Student: The target is a phage tail protein from Streptomyces.

Target sequence: MQLVLDPPRGVAPVRLGMTLDEAVAAVSAWGEPRVYGADAVRDFDLVSTEYHGIGFQAALERDHRVTAVTVWAPDEDEALDVQVLLDGLDVFRTPADEILAHAARNGRHVNDEDPEAPYVPGVTLAFTRATSQDVPRDATGLPIRFTSVLVADEKYRTAEPLRASGEAGA

Starting minibinder: MKELSKKERRKLKKLLHEKFGHMVEKFKMLDDNTLVVFLRYGVKLYSFDYDLNTGDVSYYKSTPDPVISIIFKVKNIIKEFV

In silico complex, binder last:
């Protein structure tokens, strides 16, 4: 089984810019998704589902349309028969540094100023390698593999909100 | 509660993802009494500590105001869970 990351279009069958109903319909072949409406703690809608145990979630952050799709690695003690592919490489089974090097060789502009959250702007790809308990780590203490990936549109927040004195935080 | 079992951590992870989506990436136990929670705001990753004994949070002074708002929302959900 495969999930293909297709920036800037999305993660098939979900495309960025879909309405809530379109996103629900797009993933319904996998089973009935859960829809979580905006509330006091989160001000946007979510479509949440799984593809063979891989967590998959579309966020409708702007204009009630999908702005981001997030895929999470399985837990460390789960063996799942699903590949999550970027440019033919499984982003959760390949060392993170190898994924980033391959992306750069394929012409993607990788920003790795924060090594726990490298990203490719404009398309947008954002990764996380900071959060797992009990995983293999490199000499600097970073998890060797990514724990999540997000595909979002070109308007996705790539700049930090500015403070009077806080421009250096991004 | 002073610490979370592996099963409790799985339940909390699922709850936080259901409540906050990708705004909450994950968390880990820093020590027996402390969660480090990682938040995504745009492409950036932020963290805060949650003290399981007191329910208090701590975060860097450089944390932007929108992220601080999210931290307190997440704090309240964790407090109800534990």
């Amino acid at each position: 089984m495969q999930l293909v990351l297709d920036p800037p279009r999305g993660v098939a069958p979900v495309r960025l810019g879909m309405t809530l109903d379109e996103a629900v319909a797009a993933v319904s072949a996998w089973g009935e998704p859960r829809v979580y409406g905006a509330d006091a703690v989160r001000d946007f809608d979510l479509v949440s589902t799984e593809y063979h145990g891989i967590g998959f979630q579309a966020a409708l952050e702007r204009d009630h349309r999908v702005t981001a799709v997030t895929v999470w690695a399985p837990d460390e003690d789960e063996a799942l028969d699903v590949q999550v592919l970027l440019d033919g490489l499984d982003v959760f089974r390949t060392p993170a540094d190898e994924i980033l090097a391959h992306a750069a060789r394929n012409g993607r502009h990788v920003n790795d100023e924060d090594p726990e959250a490298p990203y490719v702007p404009g398309v947008t790809l954002a990764f996380t390698r900071a959060t797992s308990q009990d995983v293999p780590r490199d000499a600097t203490g970073l998890p060797i593999r990514f724990t999540s990936v997000l595909v979002a549109d070109e308007k996705y927040r790539t700049a930090e909100p500015l403070r009077a004195s806080g421009e250096a935080g991004a | 509660m002073k610490e979370l079992s592996k099963k409790e951590r799985r339940k909390l992870k699922k709850l936080l993802h259901e409540k906050f989506g990708h705004m909450v990436e994950k968390f880990k136990m820093l020590d027996d009494n402390t969660l480090v929670v990682f938040l995504r705001y745009g492409v950036k990753l932020y963290s805060f500590d949650y003290d399981l004994n007191t329910g208090d949070v701590s975060y860097y002074k450089s944390t932007p105001d929108p992220v601080i708002s999210i931290i307190f929302k997440v704090k309240n959900i964790i407090k109800e869970f534990v």

Every structure and outcome here reflects how a prediction model sees the interface, and none is a laboratory measurement. How do the binder swaps G42Y and V43N fare?

Tutor: This mutant scores below the starting design, which remains our reference. In the binder's loop, Gly42 and Val43 originally make backbone hydrogen bonds to target Tyr156 and Arg157, respectively, and the valine rests against target Tyr119. The mutant cannot be placed reliably, so its contacts are unknown. Losing glycine's flexibility or valine's nonpolar surface could be responsible.

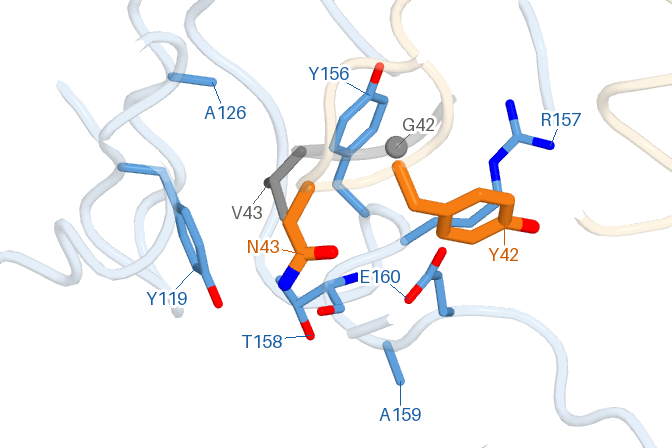
G42Y and V43N are overlaid on the earlier pose near target Tyr119, Tyr156 and Arg157, with old side chains gray, new ones orange and target residues blue. Dashes in these pictures mark polar contacts in a single prediction; some don't hold up in repeat predictions, and the text doesn't count them.

Student: What about H17R, F20V and K28I?

Tutor: That mutant is predicted to bind more tightly and becomes the reference. On the binder's first helix, Arg17 keeps histidine's contacts with target Gln57 and Trp72, while Val20 only grazes target Val41, where phenylalanine sat snugly. On the first strand, Ile28 meets target Gln133 and replaces a lysine close to target Arg137. Relieving that repulsion may help, but no swap can be credited alone.

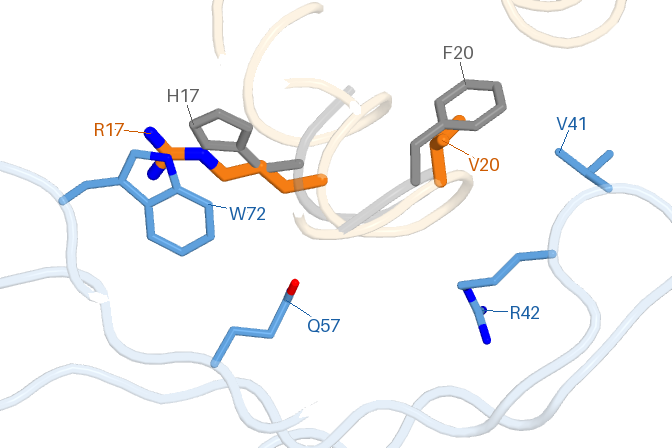
H17R and F20V are shown with target Val41, Arg42, Gln57 and Trp72.

Student: What happens with R10K, K19E and M29T?

Tutor: The mutant scores about level with the reference, which stays. Binder Lys10 gains a salt bridge to target Asp77, but binder Glu19 brings negative charge near target Asp39, so the effects may cancel. Positions 19 and 29 keep their backbone hydrogen bonds to target Arg42 and Gln133, which need no particular side chain.

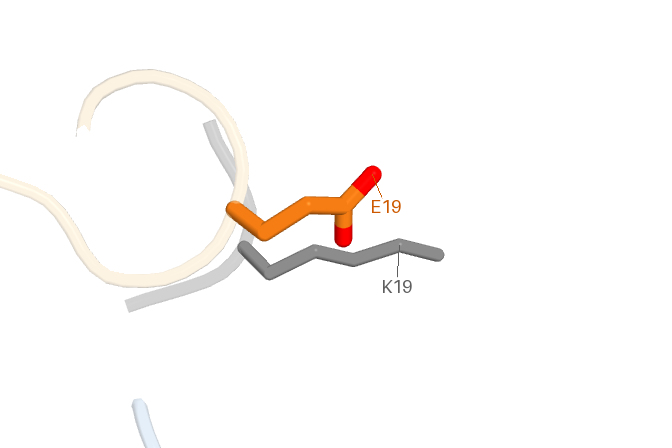
The binder's K19E swap is shown close up.

Student: And E25R with V43L?

Tutor: Predicted binding is weaker, so neither is kept. Glu25, on the binder's first strand, hydrogen-bonds to target Ser148. Arginine still lies against target Thr128 but loses that bond, perhaps because the site prefers an acceptor. Binder Leu43 touches more of the target than valine does, adding Tyr156, Arg157 and Thr158, so broader contact does not guarantee improvement.

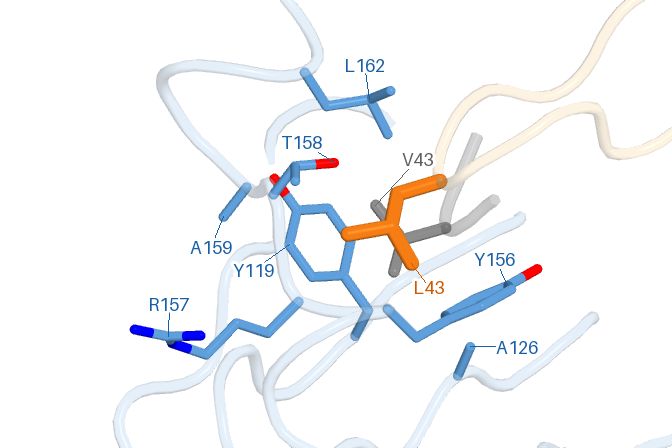
V43L is shown among target Tyr119, Tyr156, Arg157 and Thr158.

Student: How do Y41Q and K44S compare?

Tutor: Predicted binding is essentially unchanged, and the reference stands. Binder Tyr41 leans on target Arg157, which glutamine only brushes. Binder Lys44 has no consistent partner, and serine hardly reaches target Ala159. Neither original side chain seems essential.

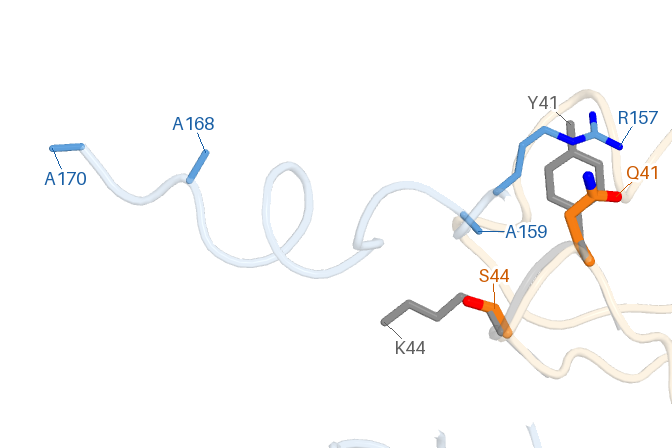
Y41Q and K44S are shown near target Arg157 and Ala159.

Student: What do H22Y and Y41T do?

Tutor: The mutant scores far below the reference and is dropped. The binder's loop residue His22 nestles among target Phe44, Thr70, Trp72 and Leu150, hydrogen-bonding to Glu61 and Tyr156. Tyrosine is longer and cannot reproduce the bonding of histidine's ring nitrogens. Since position 41 tolerates glutamine, H22Y is the likelier cause, though there is no dependable model of this complex to confirm it.

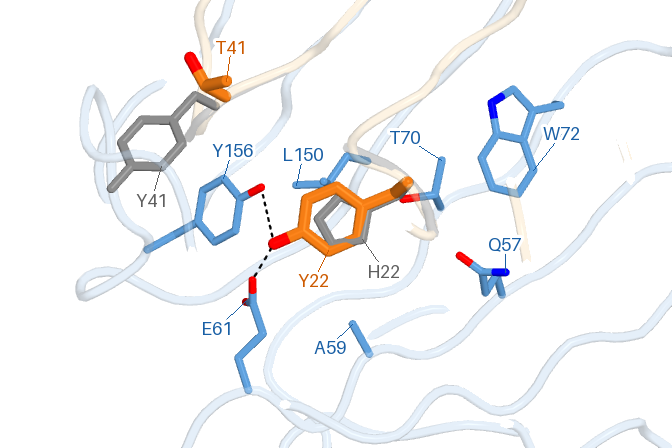
H22Y and Y41T are shown with target Glu61, Thr70, Trp72 and Tyr156.

Student: What about E25D and M29L?

Tutor: This pair scores above the reference, and both are carried forward. Binder Asp25 keeps the hydrogen bond to target Ser148, adds another to Thr128 and makes a backbone bond to Trp72. The shorter acid may let the strand settle closer to these target residues. Binder Leu29 loses methionine's backbone bond to target Gln133, so aspartate looks the more plausible contributor.

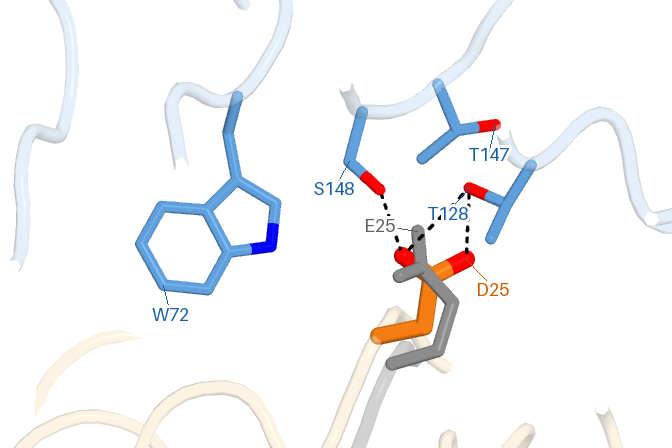
E25D is shown beside target Trp72, Thr128 and Ser148.

Student: How does L29M fare together with K73S?

Tutor: It is predicted to bind more tightly, making this mutant the reference. The restored binder Met29 only skims target Gln133. On the binder's second helix, Ser73 keeps lysine's contact with target Val41 but gives up its salt bridge to Asp39. These contacts do not explain the gain.

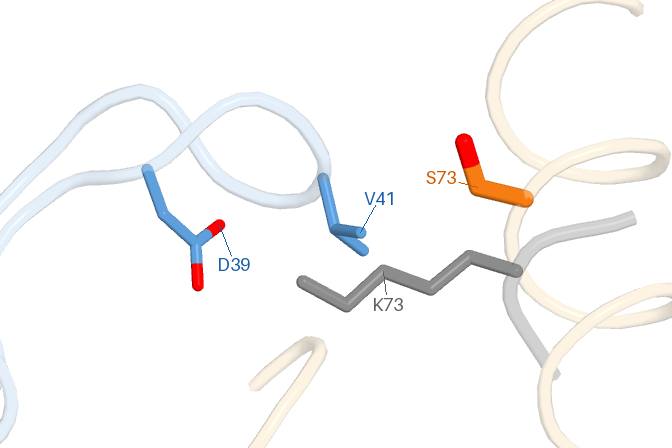
K73S is shown with target Asp39 and Val41.

Student: What if R10K is combined with S73K?

Tutor: That scores about the same, so the reference is retained. Binder Lys10 pairs with target Asp77 just as arginine does, and binder Lys73 recovers the salt bridge to target Asp39. The bridge brings no evident benefit, possibly because water competes well for surface charges. This also cautions against crediting serine alone for the previous gain.

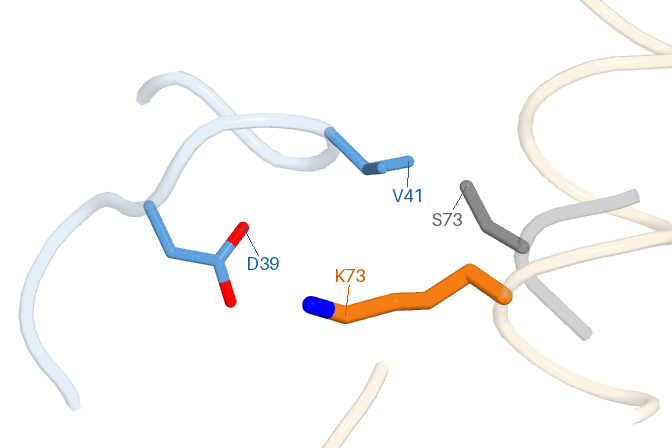
S73K is shown beside target Asp39 and Val41.

Student: And R10K with F27L?

Tutor: This mutant is predicted to bind more weakly and is set aside. The salt bridge from binder position 10 shifts from target Asp77 to Asp75. Neither phenylalanine nor leucine at binder position 27 touches the target consistently, yet nearby Asp25 loses its backbone bond to target Trp72. Because R10K is tolerated in other mutants, suspicion falls on F27L.

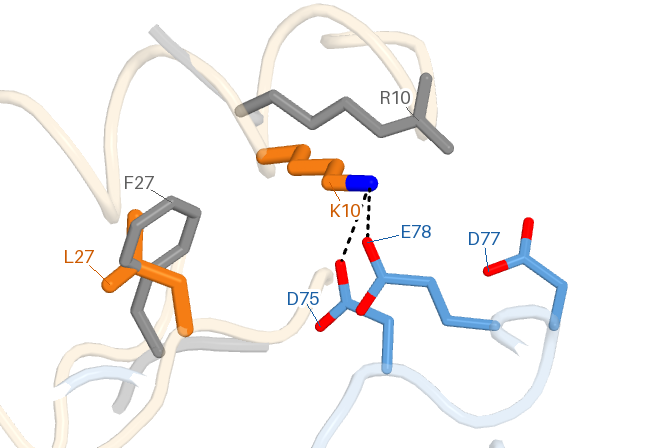
R10K and F27L are shown with target Asp75, Asp77 and Glu78.

Student: What comes of K7E with F27L?

Tutor: It scores below the reference, which stays. Neither binder position has a lasting target contact before or after, but the backbone bond between binder Asp25 and target Trp72 disappears again. Phe27 may support the strand from within the binder, although F27L is never tested alone.

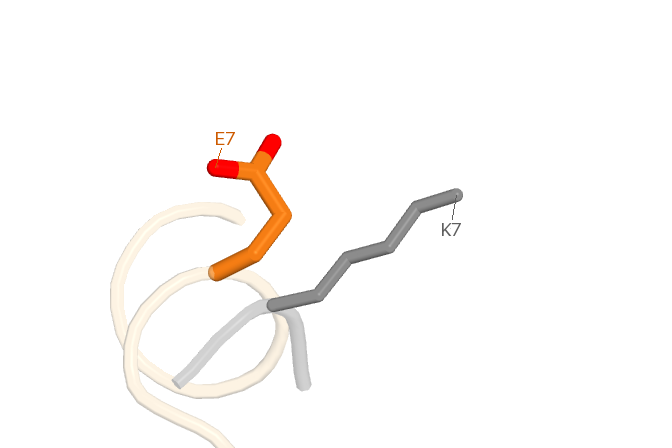
The binder's K7E swap is shown close up.

Student: How about V20F and D25E, which restore starting residues?

Tutor: Binding is expected to be weaker, so Val20 and Asp25 stay. Binder Phe20 settles against target Val41 again. Binder Glu25 hydrogen-bonds to target Thr128 and Ser148 but lacks the backbone bond to Trp72. With the charge unchanged, this suggests that side-chain length matters at position 25, though phenylalanine may share the blame.

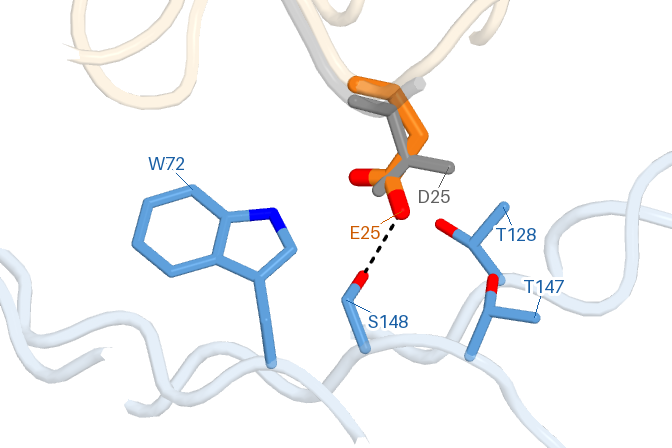
D25E is shown with target Trp72, Thr128 and Ser148.

Student: What do K26G and S73K give?

Tutor: The prediction is roughly a tie, and neither is adopted. Binder Lys26 lies along target Ala130 and Thr147 and hydrogen-bonds to the Ala130 backbone, whereas glycine just brushes target Thr131. New hydrogen bonds may compensate, from binder Asp25 to target Thr131 and from binder Lys73 to the backbone of target Ala40.

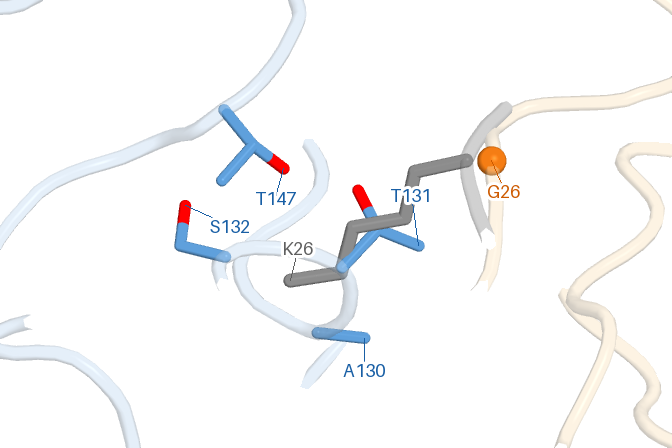
K26G is shown near target Ala130, Thr131 and Thr147.

Student: What about E18L, D25W and K26N?

Tutor: The mutant is predicted to bind far more weakly and is discarded. Binder Trp25 covers target Thr128 and Ala130 but forfeits aspartate's hydrogen bonds. Binder Asn26 bonds to target Ser132 in place of Ala130, and binder Leu18 stays against target Tyr36 without the backbone bond to Arg42. A bulky ring probably suits the hydroxyl groups around position 25 poorly, but all three swaps could contribute.

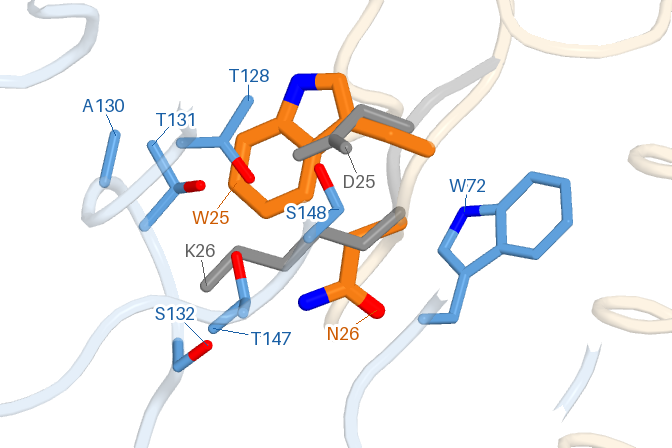
D25W and K26N are shown with target Thr128, Ala130, Ser132 and Ser148.

Student: How do K26Y and P66F fare?

Tutor: They score far below the reference and are not kept. Binder Tyr26 loses lysine's contacts and finds no stable replacement, while Phe66, on the second helix, reaches target Glu160 and Pro161. Binder Arg40 also lets go of target Ser148 and Leu150. Since glycine is tolerated at 26, losing lysine seems an insufficient explanation. Tyrosine's bulk or the removal of proline may disturb the fit.

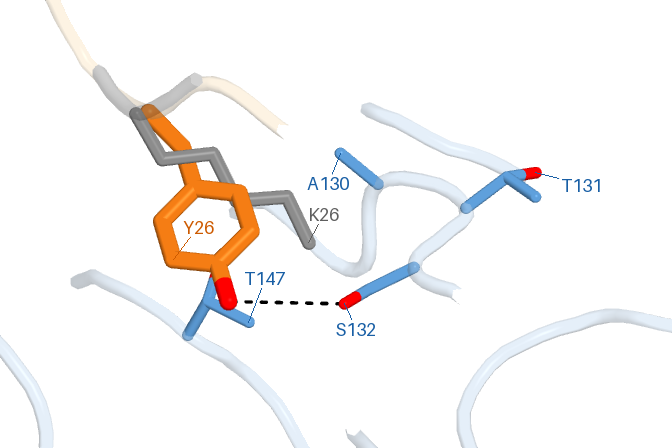
K26Y is shown beside target Ala130, Thr131, Ser132 and Thr147.

Student: And V20W with L45F?

Tutor: Modelled binding is much weaker, leaving the reference in place. Binder Trp20 presses against target Val41 and Arg42, which valine only grazes. On the binder's third strand, Phe45 keeps leucine's contact with target Ala130 and trades Glu116 for Ala117 and Thr128. Meanwhile, binder Asp25, Lys26 and Arg40 lose their hydrogen bonds to target Trp72, Ala130 and Ser148, respectively. The larger rings may push those partners out of alignment.

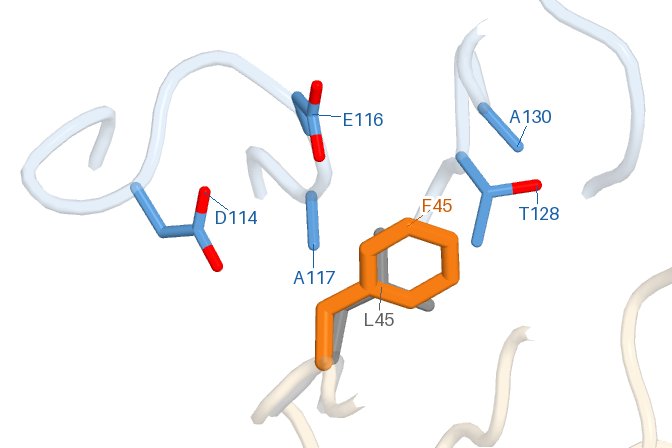
L45F is shown among target Glu116, Ala117, Thr128 and Ala130.

Student: Which design comes out best overall?

Tutor: It is the reference reached with L29M and K73S, which scores far above the start and has a confidently predicted interface. It carries H17R, F20V, E25D, K28I and K73S, with Met29 restored.

Its sequence: MKELSKKERRKLKKLLREKVGHMVDKFIMLDDNTLVVFLRYGVKLYSFDYDLNTGDVSYYKSTPDPVISIIFSVKNIIKEFV

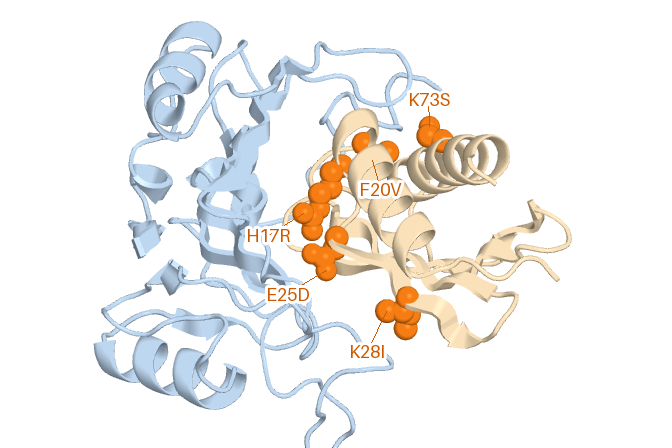
The final complex is shown with the target pale blue, the binder pale orange and the side chains that differ from the start as orange spheres.

Student: What does this target want from a binder?

Tutor: The predictions favor compact polar side chains at the heart of the interface. Binder His22 hydrogen-bonds to target Glu61, Thr70 and Tyr156, and binder Asp25 to target Thr128 and Ser148, with a backbone bond to Trp72. Binder Arg40 also engages target Ser148. On the binder's first helix, positively charged Lys6, Arg10 and Lys13 face target Asp75 and Asp77.

Around these, the favored design has modest nonpolar residues: Val20, Ile28 where lysine faced a like charge, Val43 against target Tyr119, and Leu45 against target Ala130. It also keeps Phe27 and Gly42, perhaps for the binder's own shape. Binder positions 41, 44 and 73 appear more forgiving.

The predictions argue against arginine at 25 and against new aromatic bulk at 20, 22, 25, 26, 42, 45 or 66. Those swaps all come in combinations, so each warning is an inference, but added contact repeatedly fails to make up for lost hydrogen bonds.